# Remodelling a nanobody interface on an Actinomycete SCP domain

A phenylalanine on a strand gives this site its character: a broad, nonpolar aromatic side chain that a binder can cover. Around it lie a small helical patch, a glycine-rich loop and a neighbouring strand that carries an acid, a valine and a tryptophan. The target is an SCP domain-containing protein from Actinomycetes, and the binder is a nanobody. All structures and binding outcomes described here are computed predictions, not measurements.

Target sequence: MTTKVSTQSPPSTDEQIVEEVLAHINAARKAEGLAALQLDDDLSRASALHNKLMINGCGLSHQCSGEGDIGKRFSAQGVRWSSAGENIGFGSSGSSAAAMIKAANGLTDSMLAETPPNDGHRKNLLSKGFTRIGLSIVRDSKGVTWMTQDFVG

Starting nanobody sequence: QVQLVESGGGLVQAGGSLRLSCAASGLTGSIDIFGWFRQAPGKEREFVAAIMWGGTTYYADSVKGRFTISRDNSKNTQYLQMNSLKPEDTAVYYCAAQEYDPEKELPLSLYWGQGTQVTVSS

Folding the sequences together gives this model.
Amino acid sequence: MTTKVSTQSPPSTDEQIVEEVLAHINAARKAEGLAALQLDDDLSRASALHNKLMINGCGLSHQCSGEGDIGKRFSAQGVRWSSAGENIGFGSSGSSAAAMIKAANGLTDSMLAETPPNDGHRKNLLSKGFTRIGLSIVRDSKGVTWMTQDFVG
Amino acid sequence: QVQLVESGGGLVQAGGSLRLSCAASGLTGSIDIFGWFRQAPGKEREFVAAIMWGGTTYYADSVKGRFTISRDNSKNTQYLQMNSLKPEDTAVYYCAAQEYDPEKELPLSLYWGQGTQVTVSS
Repeated sequence: MTTKVSTQSPPSTDEQIVEEVLAHINAARKAEGLAALQLDDDLSRASALHNKLMINGCGLSHQCSGEGDIGKRFSAQGVRWSSAGENIGFGSSGSSAAAMIKAANGLTDSMLAETPPNDGHRKNLLSKGFTRIGLSIVRDSKGVTWMTQDFVG
Repeated sequence: QVQLVESGGGLVQAGGSLRLSCAASGLTGSIDIFGWFRQAPGKEREFVAAIMWGGTTYYADSVKGRFTISRDNSKNTQYLQMNSLKPEDTAVYYCAAQEYDPEKELPLSLYWGQGTQVTVSS
């Protein structure tokens, strides 16, 4: 099959990063006997808007000045949901897609390694109740990669 | 095993100041990111400030202009200068440190201190 590359544009760097980070999350879920989360573009748009606020001065917070809580943020992008969750993190990375993927996956692995009672990130990642995920992974001008993972069920 | 030891907490009147310190030991690599988080009763732990190896800083909106984070890389120690303290700043403050693996080019586990109580009376 030699026609796949000639019939569509390759994914952007951002799309490549999201694909790899999603695959990493879903591999961890599969290892726990859980269904894969489906990427939701509207939810990812909510994730990207929040990342932008965090990078632009808010810091690492679930609610920045000028936005609502996670439920309102998701609904504002047209996402229908009955349950909602959010994980956020940051860490240093090189500027390549591969480096940003390594950083995001490293942050995700740290979240997955949490133990009670401070395991809220792990609970979100391995929840049976969530079915869809939004992702944003962005490297700021200071060399820090920020990740927002948004979950709905 | 990495150990983080906080000091400098205590009771202070509103408008007062405190300086927190956190020293790291038992490192296998270098600490790329030092940070402070805090947890008030009945609330989730929240981000306060972070400082990179090179001196770049990040602050939560609620503390900007009042708190200053710094580090001494030769002592593997970070500091949080807290000025203009408010009763809303009352919490257990946790030192956090993230090592970086330069060969794998990725962040490693986040380590936590035991916490130090800061109480701001009105």

Both chains are numbered sequentially from the first residue shown, so the nanobody positions do not follow an antibody numbering scheme.

The phenylalanine is target F90. In the starting model, binder I33 (CDR1) and F47 (framework) pack against it, while D32 (CDR1) hydrogen-bonds to target S92. In CDR2, M52 touches target V144, T56 touches K142, and Y58 reaches D140, V144 and W146. CDR3 covers the helical side, with L106 against target K102 and P107 against A103. Framework residues D61 and K64 meet the loop at G57 and C58. Each trial below is compared with the best design so far, which at the outset is the starting nanobody.

## 1. M52->F with L106->M

This trial makes two edits, M52->F in CDR2 and L106->M in CDR3. Predicted affinity increases, and both edits are carried forward. M52 touches only target V144, whereas F52 packs against F90, G91, S92 and V144. At the other edge, M106 exchanges L106's contact with K102 for one with G106. Small contacts from I33 to G91 and from F37 to L60 disappear. A plausible reason is that an aromatic ring covers this nonpolar strand surface more fully, but the trial does not separate the two edits.

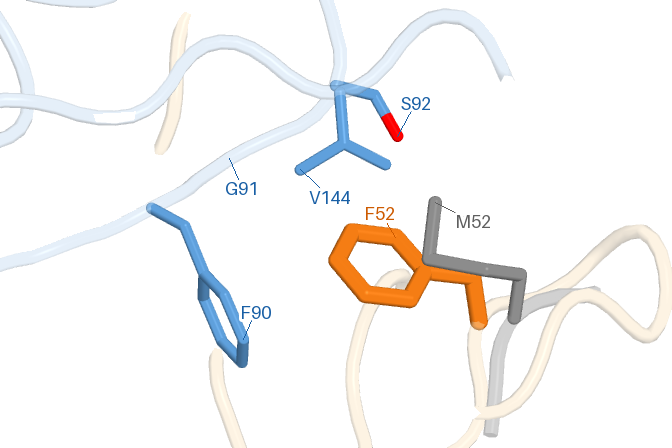
Close-up of M52->F, with the old side chain in gray, the new one in orange and target residues F90, G91, S92 and V144 in blue. In every panel, a dashed line is a polar contact in that particular model; the text follows the consensus of the predictions, so the two can differ.

## 2. Y58->H

The edit is Y58->H, in CDR2. Predicted affinity decreases, so Y58 stays. In the best design so far, Y58 hydrogen-bonds to target D140 and packs against K142, V144 and W146. H58 retains only the W146 contact. Nearby, F52 loses G91 and S92, and F47 loses G59, while Y100 gains a contact with S92. Histidine is aromatic but smaller than tyrosine, which may leave it unable to serve both the acid and the nonpolar residues around it.

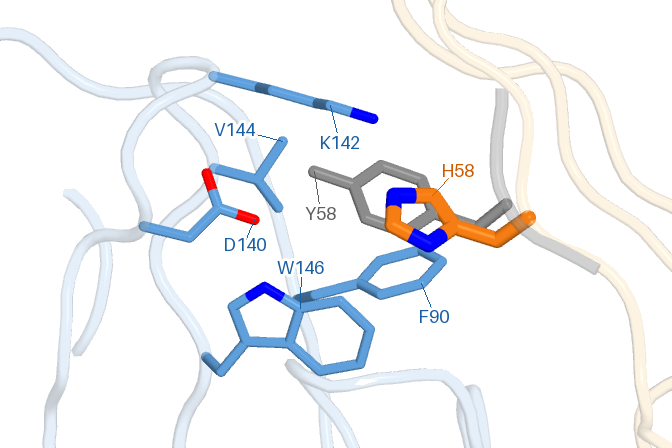
Close-up of Y58->H, with target residues F90, D140, K142, V144 and W146 drawn.

## 3. Y58->P

Here the same CDR2 position receives Y58->P. The model again predicts a decrease in affinity, and the edit is set aside. P58 abandons the whole group formed by target D140, K142, V144 and W146, and touches F90 instead. The surrounding changes match those seen with histidine: F47 loses G59, F52 loses G91 and S92, and Y100 gains S92. Proline has neither an aromatic ring nor a polar side-chain group, so it probably cannot replace tyrosine's combination of packing and hydrogen bonding.

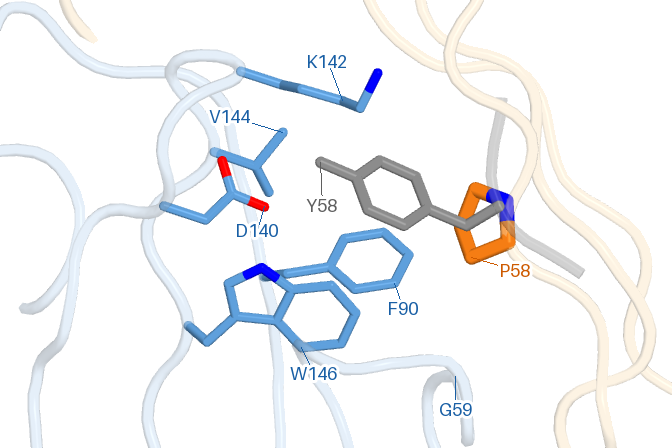
Close-up of Y58->P, with target residues G59, F90, D140, K142, V144 and W146 drawn.

## 4. F52->Y with Y59->S

Two CDR2 edits are combined, F52->Y and Y59->S. Predicted affinity decreases by a large margin, and neither edit is kept. F52 packs against target F90, G91, S92 and V144; Y52 holds on to V144 alone. Position 59 makes only marginal contact with G57 before and after. Several contacts appear elsewhere, including side-chain hydrogen bonds from D32 to the backbone of S92 and from Q98 to the backbone of F90, yet they do not rescue the prediction. Tyrosine's added hydroxyl may suit this nonpolar surface poorly, although the paired edit prevents a firm assignment.

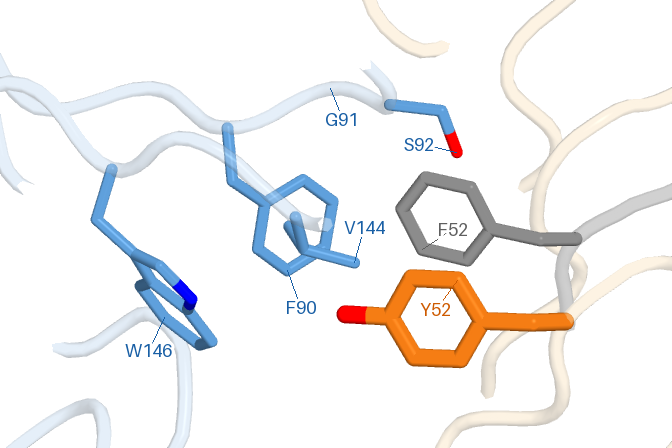
Close-up of F52->Y, with target residues F90, G91, S92, V144 and W146 drawn.

## 5. Y58->N with S109->G

The edits are Y58->N in CDR2 and S109->G in CDR3. They bring a large decrease in predicted affinity, and the best design so far is unchanged. N58 loses the hydrogen bond to target D140 and the packing on K142, V144 and W146, touching G59 and F90 instead. S109 has only a slight contact with S110, and G109 has no lasting one. The modelled binding pose also shifts, with P107 losing L107. Asparagine is polar but small and lacks an aromatic ring, a likely handicap here, though the two edits cannot be judged separately.

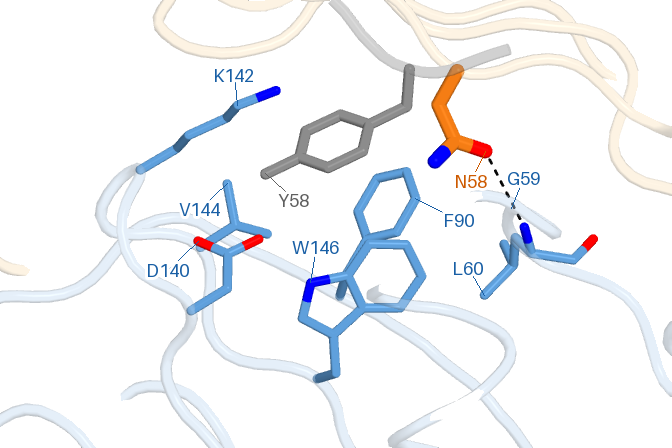
Close-up of Y58->N, with target residues G59, L60, F90, D140, K142, V144 and W146 drawn.

## 6. M106->R

This trial makes a single CDR3 edit, M106->R. Predicted affinity increases, and R106 joins the best design so far. M106 rests on target G106; R106 keeps that contact, adds packing on K102 and forms a salt bridge with D109. The only listed loss is F52's contact with S92. Pairing a positive side chain with the target's acid may contribute to the gain, but this comparison alone cannot divide the credit between the salt bridge and the wider packing.

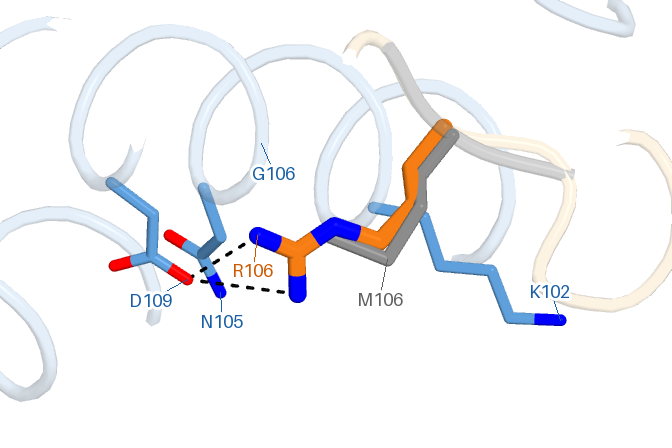
Close-up of M106->R, with target residues K102, N105, G106 and D109 drawn.

## 7. Y59->I with P107->E

Y59->I in CDR2 is joined by P107->E in CDR3. Predicted affinity falls, and both edits are dropped. P107 packs against target A103, G106 and L107, but E107 keeps only L107. Position 59 changes less: Y59 lightly touches G57, C58 and G59, and I59 only G57. Other contacts are rearranged, with F52 regaining S92 and K64 losing its hydrogen bond to the backbone of G57. A charged glutamate is probably a poor match for the nonpolar A103 and L107, but the effect of either edit alone remains unknown.

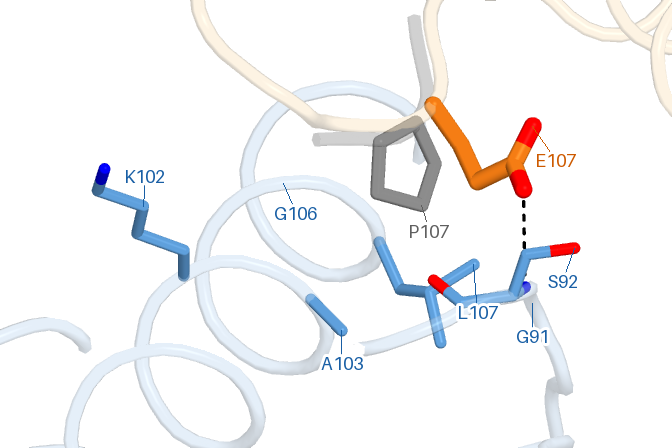
Close-up of P107->E, with target residues G91, S92, K102, A103, G106 and L107 drawn.

## 8. L108->R

The edit is L108->R, near the end of CDR3. Predicted affinity is essentially unchanged, and L108 is retained. The backbone of L108 hydrogen-bonds to target S110, whereas R108 makes only a marginal contact there. K64 also loses its hydrogen bond to the backbone of G57. Even a change from a nonpolar to a positively charged side chain has little predicted effect, which suggests that this side chain lies at the margin of the interface.

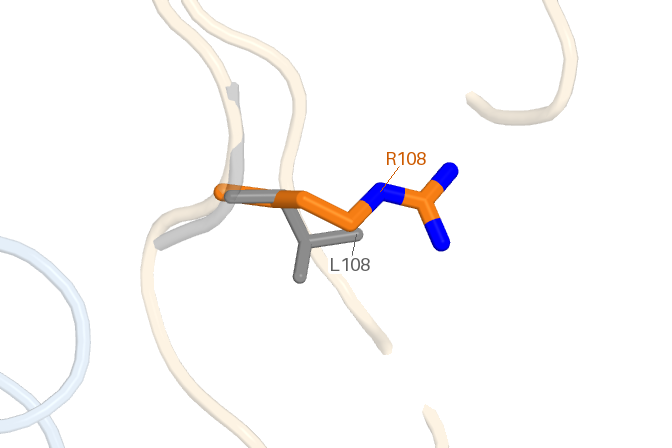
Close-up of L108->R, where no target residue is close enough to be drawn.

## 9. Y58->K with S109->P

Y58->K in CDR2 is tested together with S109->P in CDR3. The predicted affinity decreases greatly, and the edits go no further. K58 exchanges the hydrogen bond to target D140 for a salt bridge with the same residue. It keeps W146 but loses the packing on K142 and V144. P109, like S109, has only slight contact with S110. Charge pairing with D140 evidently does not secure a good prediction by itself; the loss of tyrosine's aromatic surface may matter, although S109->P is also present.

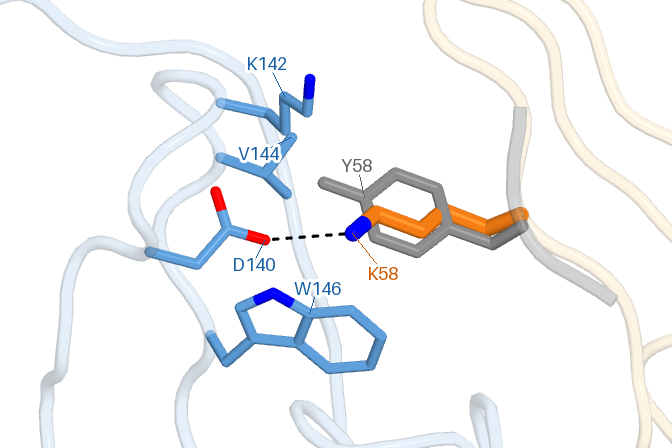
Close-up of Y58->K, with target residues D140, K142, V144 and W146 drawn.

## 10. Y58->E

Position 58 now receives a single edit, Y58->E. It produces a large decrease in predicted affinity, leaving Y58 in place. E58 forms a salt bridge with target K142 and still packs on W146. However, it brings a negative charge close to D140, which is also negative, and gives up the hydrogen bond to that residue and the contact with V144. Repulsion between the two acids is a reasonable explanation, alongside the lost aromatic packing.

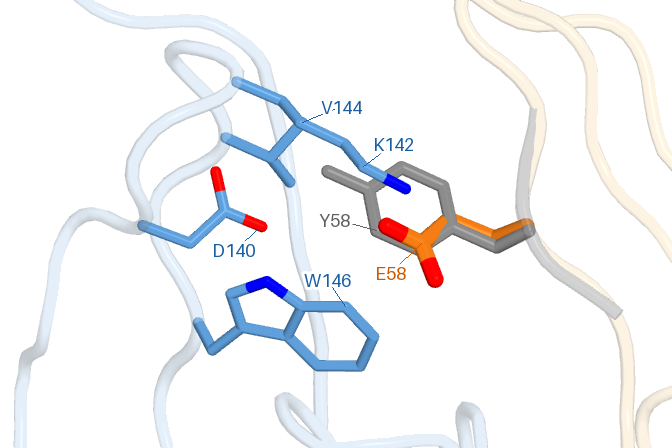
Close-up of Y58->E, with target residues D140, K142, V144 and W146 drawn.

## 11. Y58->W

The edit Y58->W keeps an aromatic residue at this CDR2 position. Even so, predicted affinity drops sharply, and tyrosine remains. W58 packs against target I55, K142 and W146, but loses the hydrogen bond to D140 and the contact with V144. The remaining listed contacts are unaffected. Aromatic character alone therefore appears insufficient here: tryptophan is bulkier than tyrosine and lacks its hydroxyl, either of which could account for the poorer fit.

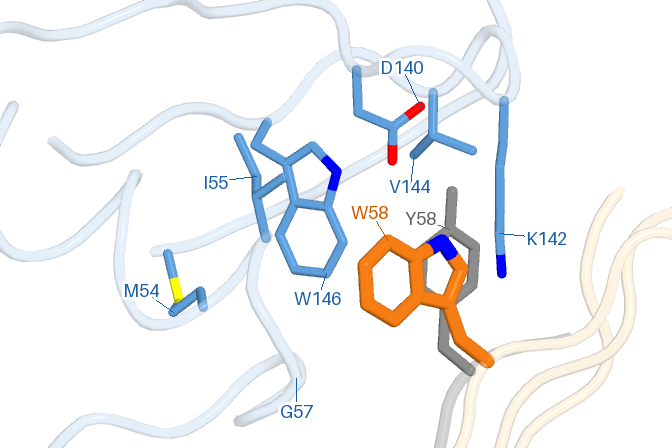
Close-up of Y58->W, with target residues M54, I55, G57, D140, K142, V144 and W146 drawn.

## 12. T56->K

T56->K alters a CDR2 residue beside target K142. Predicted affinity holds steady, and the edit is not adopted. T56 packs on K142; K56 does the same and adds a side-chain hydrogen bond to its backbone. F37 also gains L60, and the backbone of F47 gains a hydrogen bond to S61. Against these, F52 loses F90 and G91, and K64 loses its bond to G57. The gains and losses may roughly offset one another, with two positive side chains now close together.

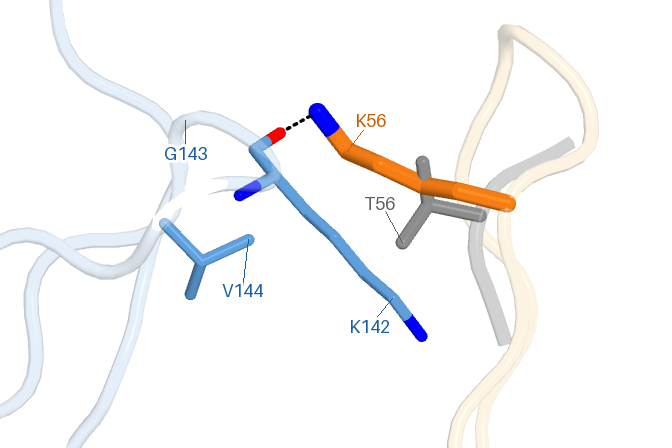
Close-up of T56->K, with target residues K142, G143 and V144 drawn.

## 13. I33->F with W53->R

This trial pairs I33->F in CDR1 with W53->R in CDR2. Predicted affinity increases, and both edits enter the best design so far. I33 and F33 both pack on target F90, while neither W53 nor R53 has a stable target contact. Around them, D32 adds a hydrogen bond to the backbone of S92, F37 packs on L60, and the backbone of F47 bonds to S61; K64 loses its bond to G57. An aromatic partner for F90 may help, but the contribution of R53 is not isolated.

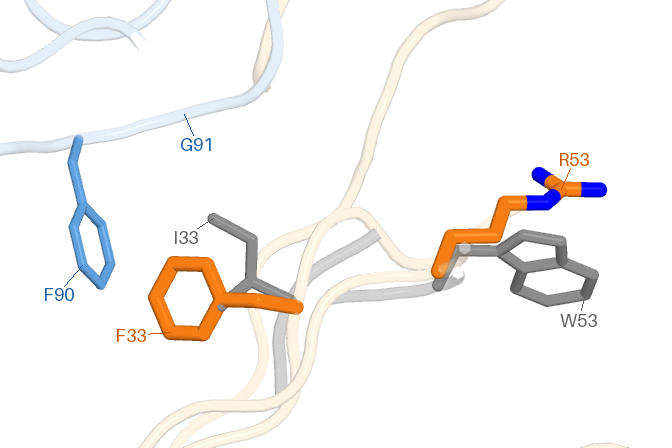
Close-up of I33->F and W53->R, with target residues F90 and G91 drawn.

## 14. L108->T

Position 108 in CDR3 is edited again, this time L108->T. Predicted affinity stays level, so L108 remains. In the current model L108 only grazes target S110, while T108 forms a backbone hydrogen bond to it. No other contact change is listed. Together with the earlier arginine edit, this result suggests that the prediction is insensitive to the side chain here, whether nonpolar, charged or small and polar.

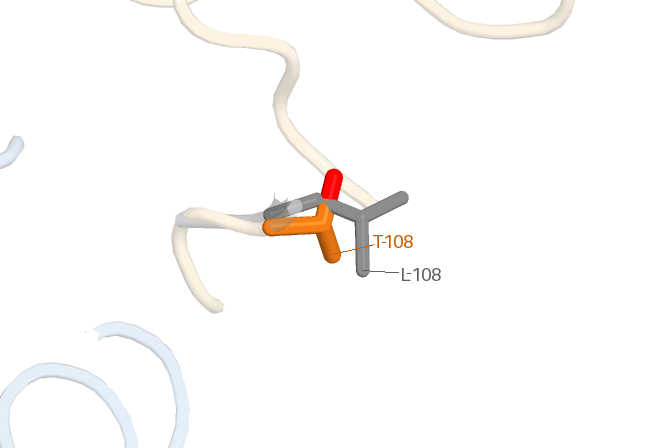
Close-up of L108->T, where no target residue is close enough to be drawn.

## 15. D32->E with F52->Y

D32->E in CDR1 is combined with F52->Y in CDR2. A large decrease in predicted affinity follows, and both original residues are kept. E32 still hydrogen-bonds to the side chain of target S92 and packs on it, but loses the bond to its backbone. Y52 again keeps only V144, losing F90 and G91. The backbone of F47 also loses S61, while that of S109 gains S110. As before, tyrosine's extra polarity may suit the F90 surface badly, but the longer acid at position 32 could share responsibility.

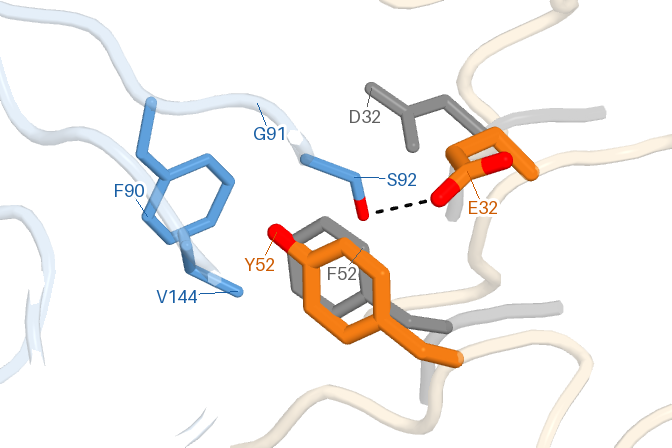
Close-up of F52->Y and D32->E, with target residues F90, G91, S92 and V144 drawn.

## 16. R106->V

The edit is R106->V, in CDR3. Predicted affinity shows no appreciable change, and R106 is retained. V106 still packs on target K102 but loses G106 and the salt bridge with D109. Binder E105 also loses its salt bridge with K102. In partial compensation, the backbones of L108 and S109 both gain hydrogen bonds to S110. The charge pair with D109 therefore does not appear essential in this background, and nonpolar contact with K102 may be a workable alternative.

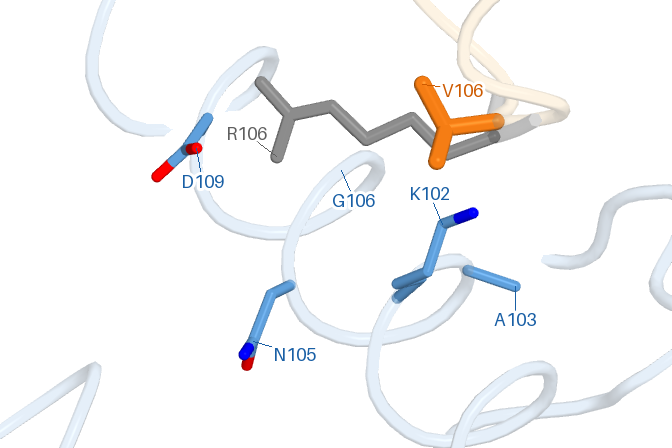
Close-up of R106->V, with target residues K102, A103, N105, G106 and D109 drawn.

## The resulting design

The overall best is the design reached with I33->F and W53->R, which also carries M52->F and R106. Its predicted affinity is far higher than that of the starting nanobody, and its modelled interface is confident.

Final nanobody sequence: QVQLVESGGGLVQAGGSLRLSCAASGLTGSIDFFGWFRQAPGKEREFVAAIFRGGTTYYADSVKGRFTISRDNSKNTQYLQMNSLKPEDTAVYYCAAQEYDPEKERPLSLYWGQGTQVTVSS

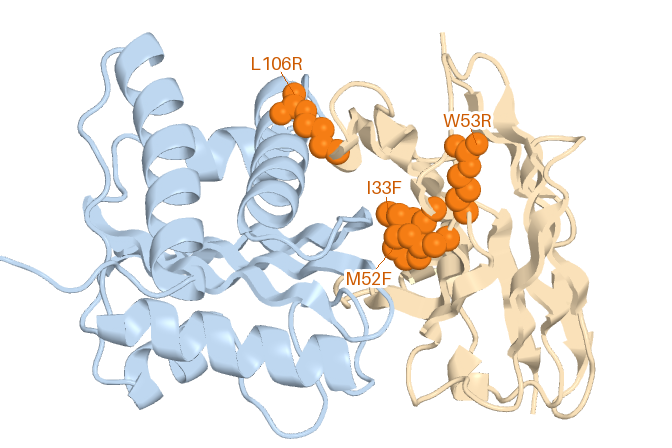
The whole final complex, with the target in pale blue, the binder in pale orange and the side chains that differ from the start as orange spheres.

## What this target favors in a binder

The predictions favor a binder that covers target F90 with aromatic side chains while meeting the polar groups around it. F52 suits the surface formed by F90, G91 and V144. Both trials of tyrosine there fare much worse, though each includes a second edit. F33 is a promising partner for F90, with the reservation that it arrived together with R53.

Position 58 gives the clearest lesson. Y58 combines a hydrogen bond to D140 with packing on K142, V144 and W146, and none of its six replacements matches it. Histidine, proline, glutamate and tryptophan fail as single edits; asparagine and lysine fail in combinations. The predictions favor keeping both the aromatic ring and the hydroxyl, and avoiding an acid beside D140.

On the helical side, position 106 accepts more than one solution. Arginine is predicted to improve on methionine, yet valine performs about as well as arginine, so a positive charge is useful to consider but not required. A nonpolar P107 fits A103 and L107, and glutamate there is best avoided, with the caution that it was tested alongside Y59->I. D32 is worth keeping for its hydrogen bonds to S92, although its only replacement was also a paired edit.

Positions 56 and 108 tolerate the changes tried, which makes them reasonable places to adjust other properties of the binder. Across the site, a new salt bridge or hydrogen bond is not enough by itself: the predictions favor polar contacts that leave the aromatic packing intact.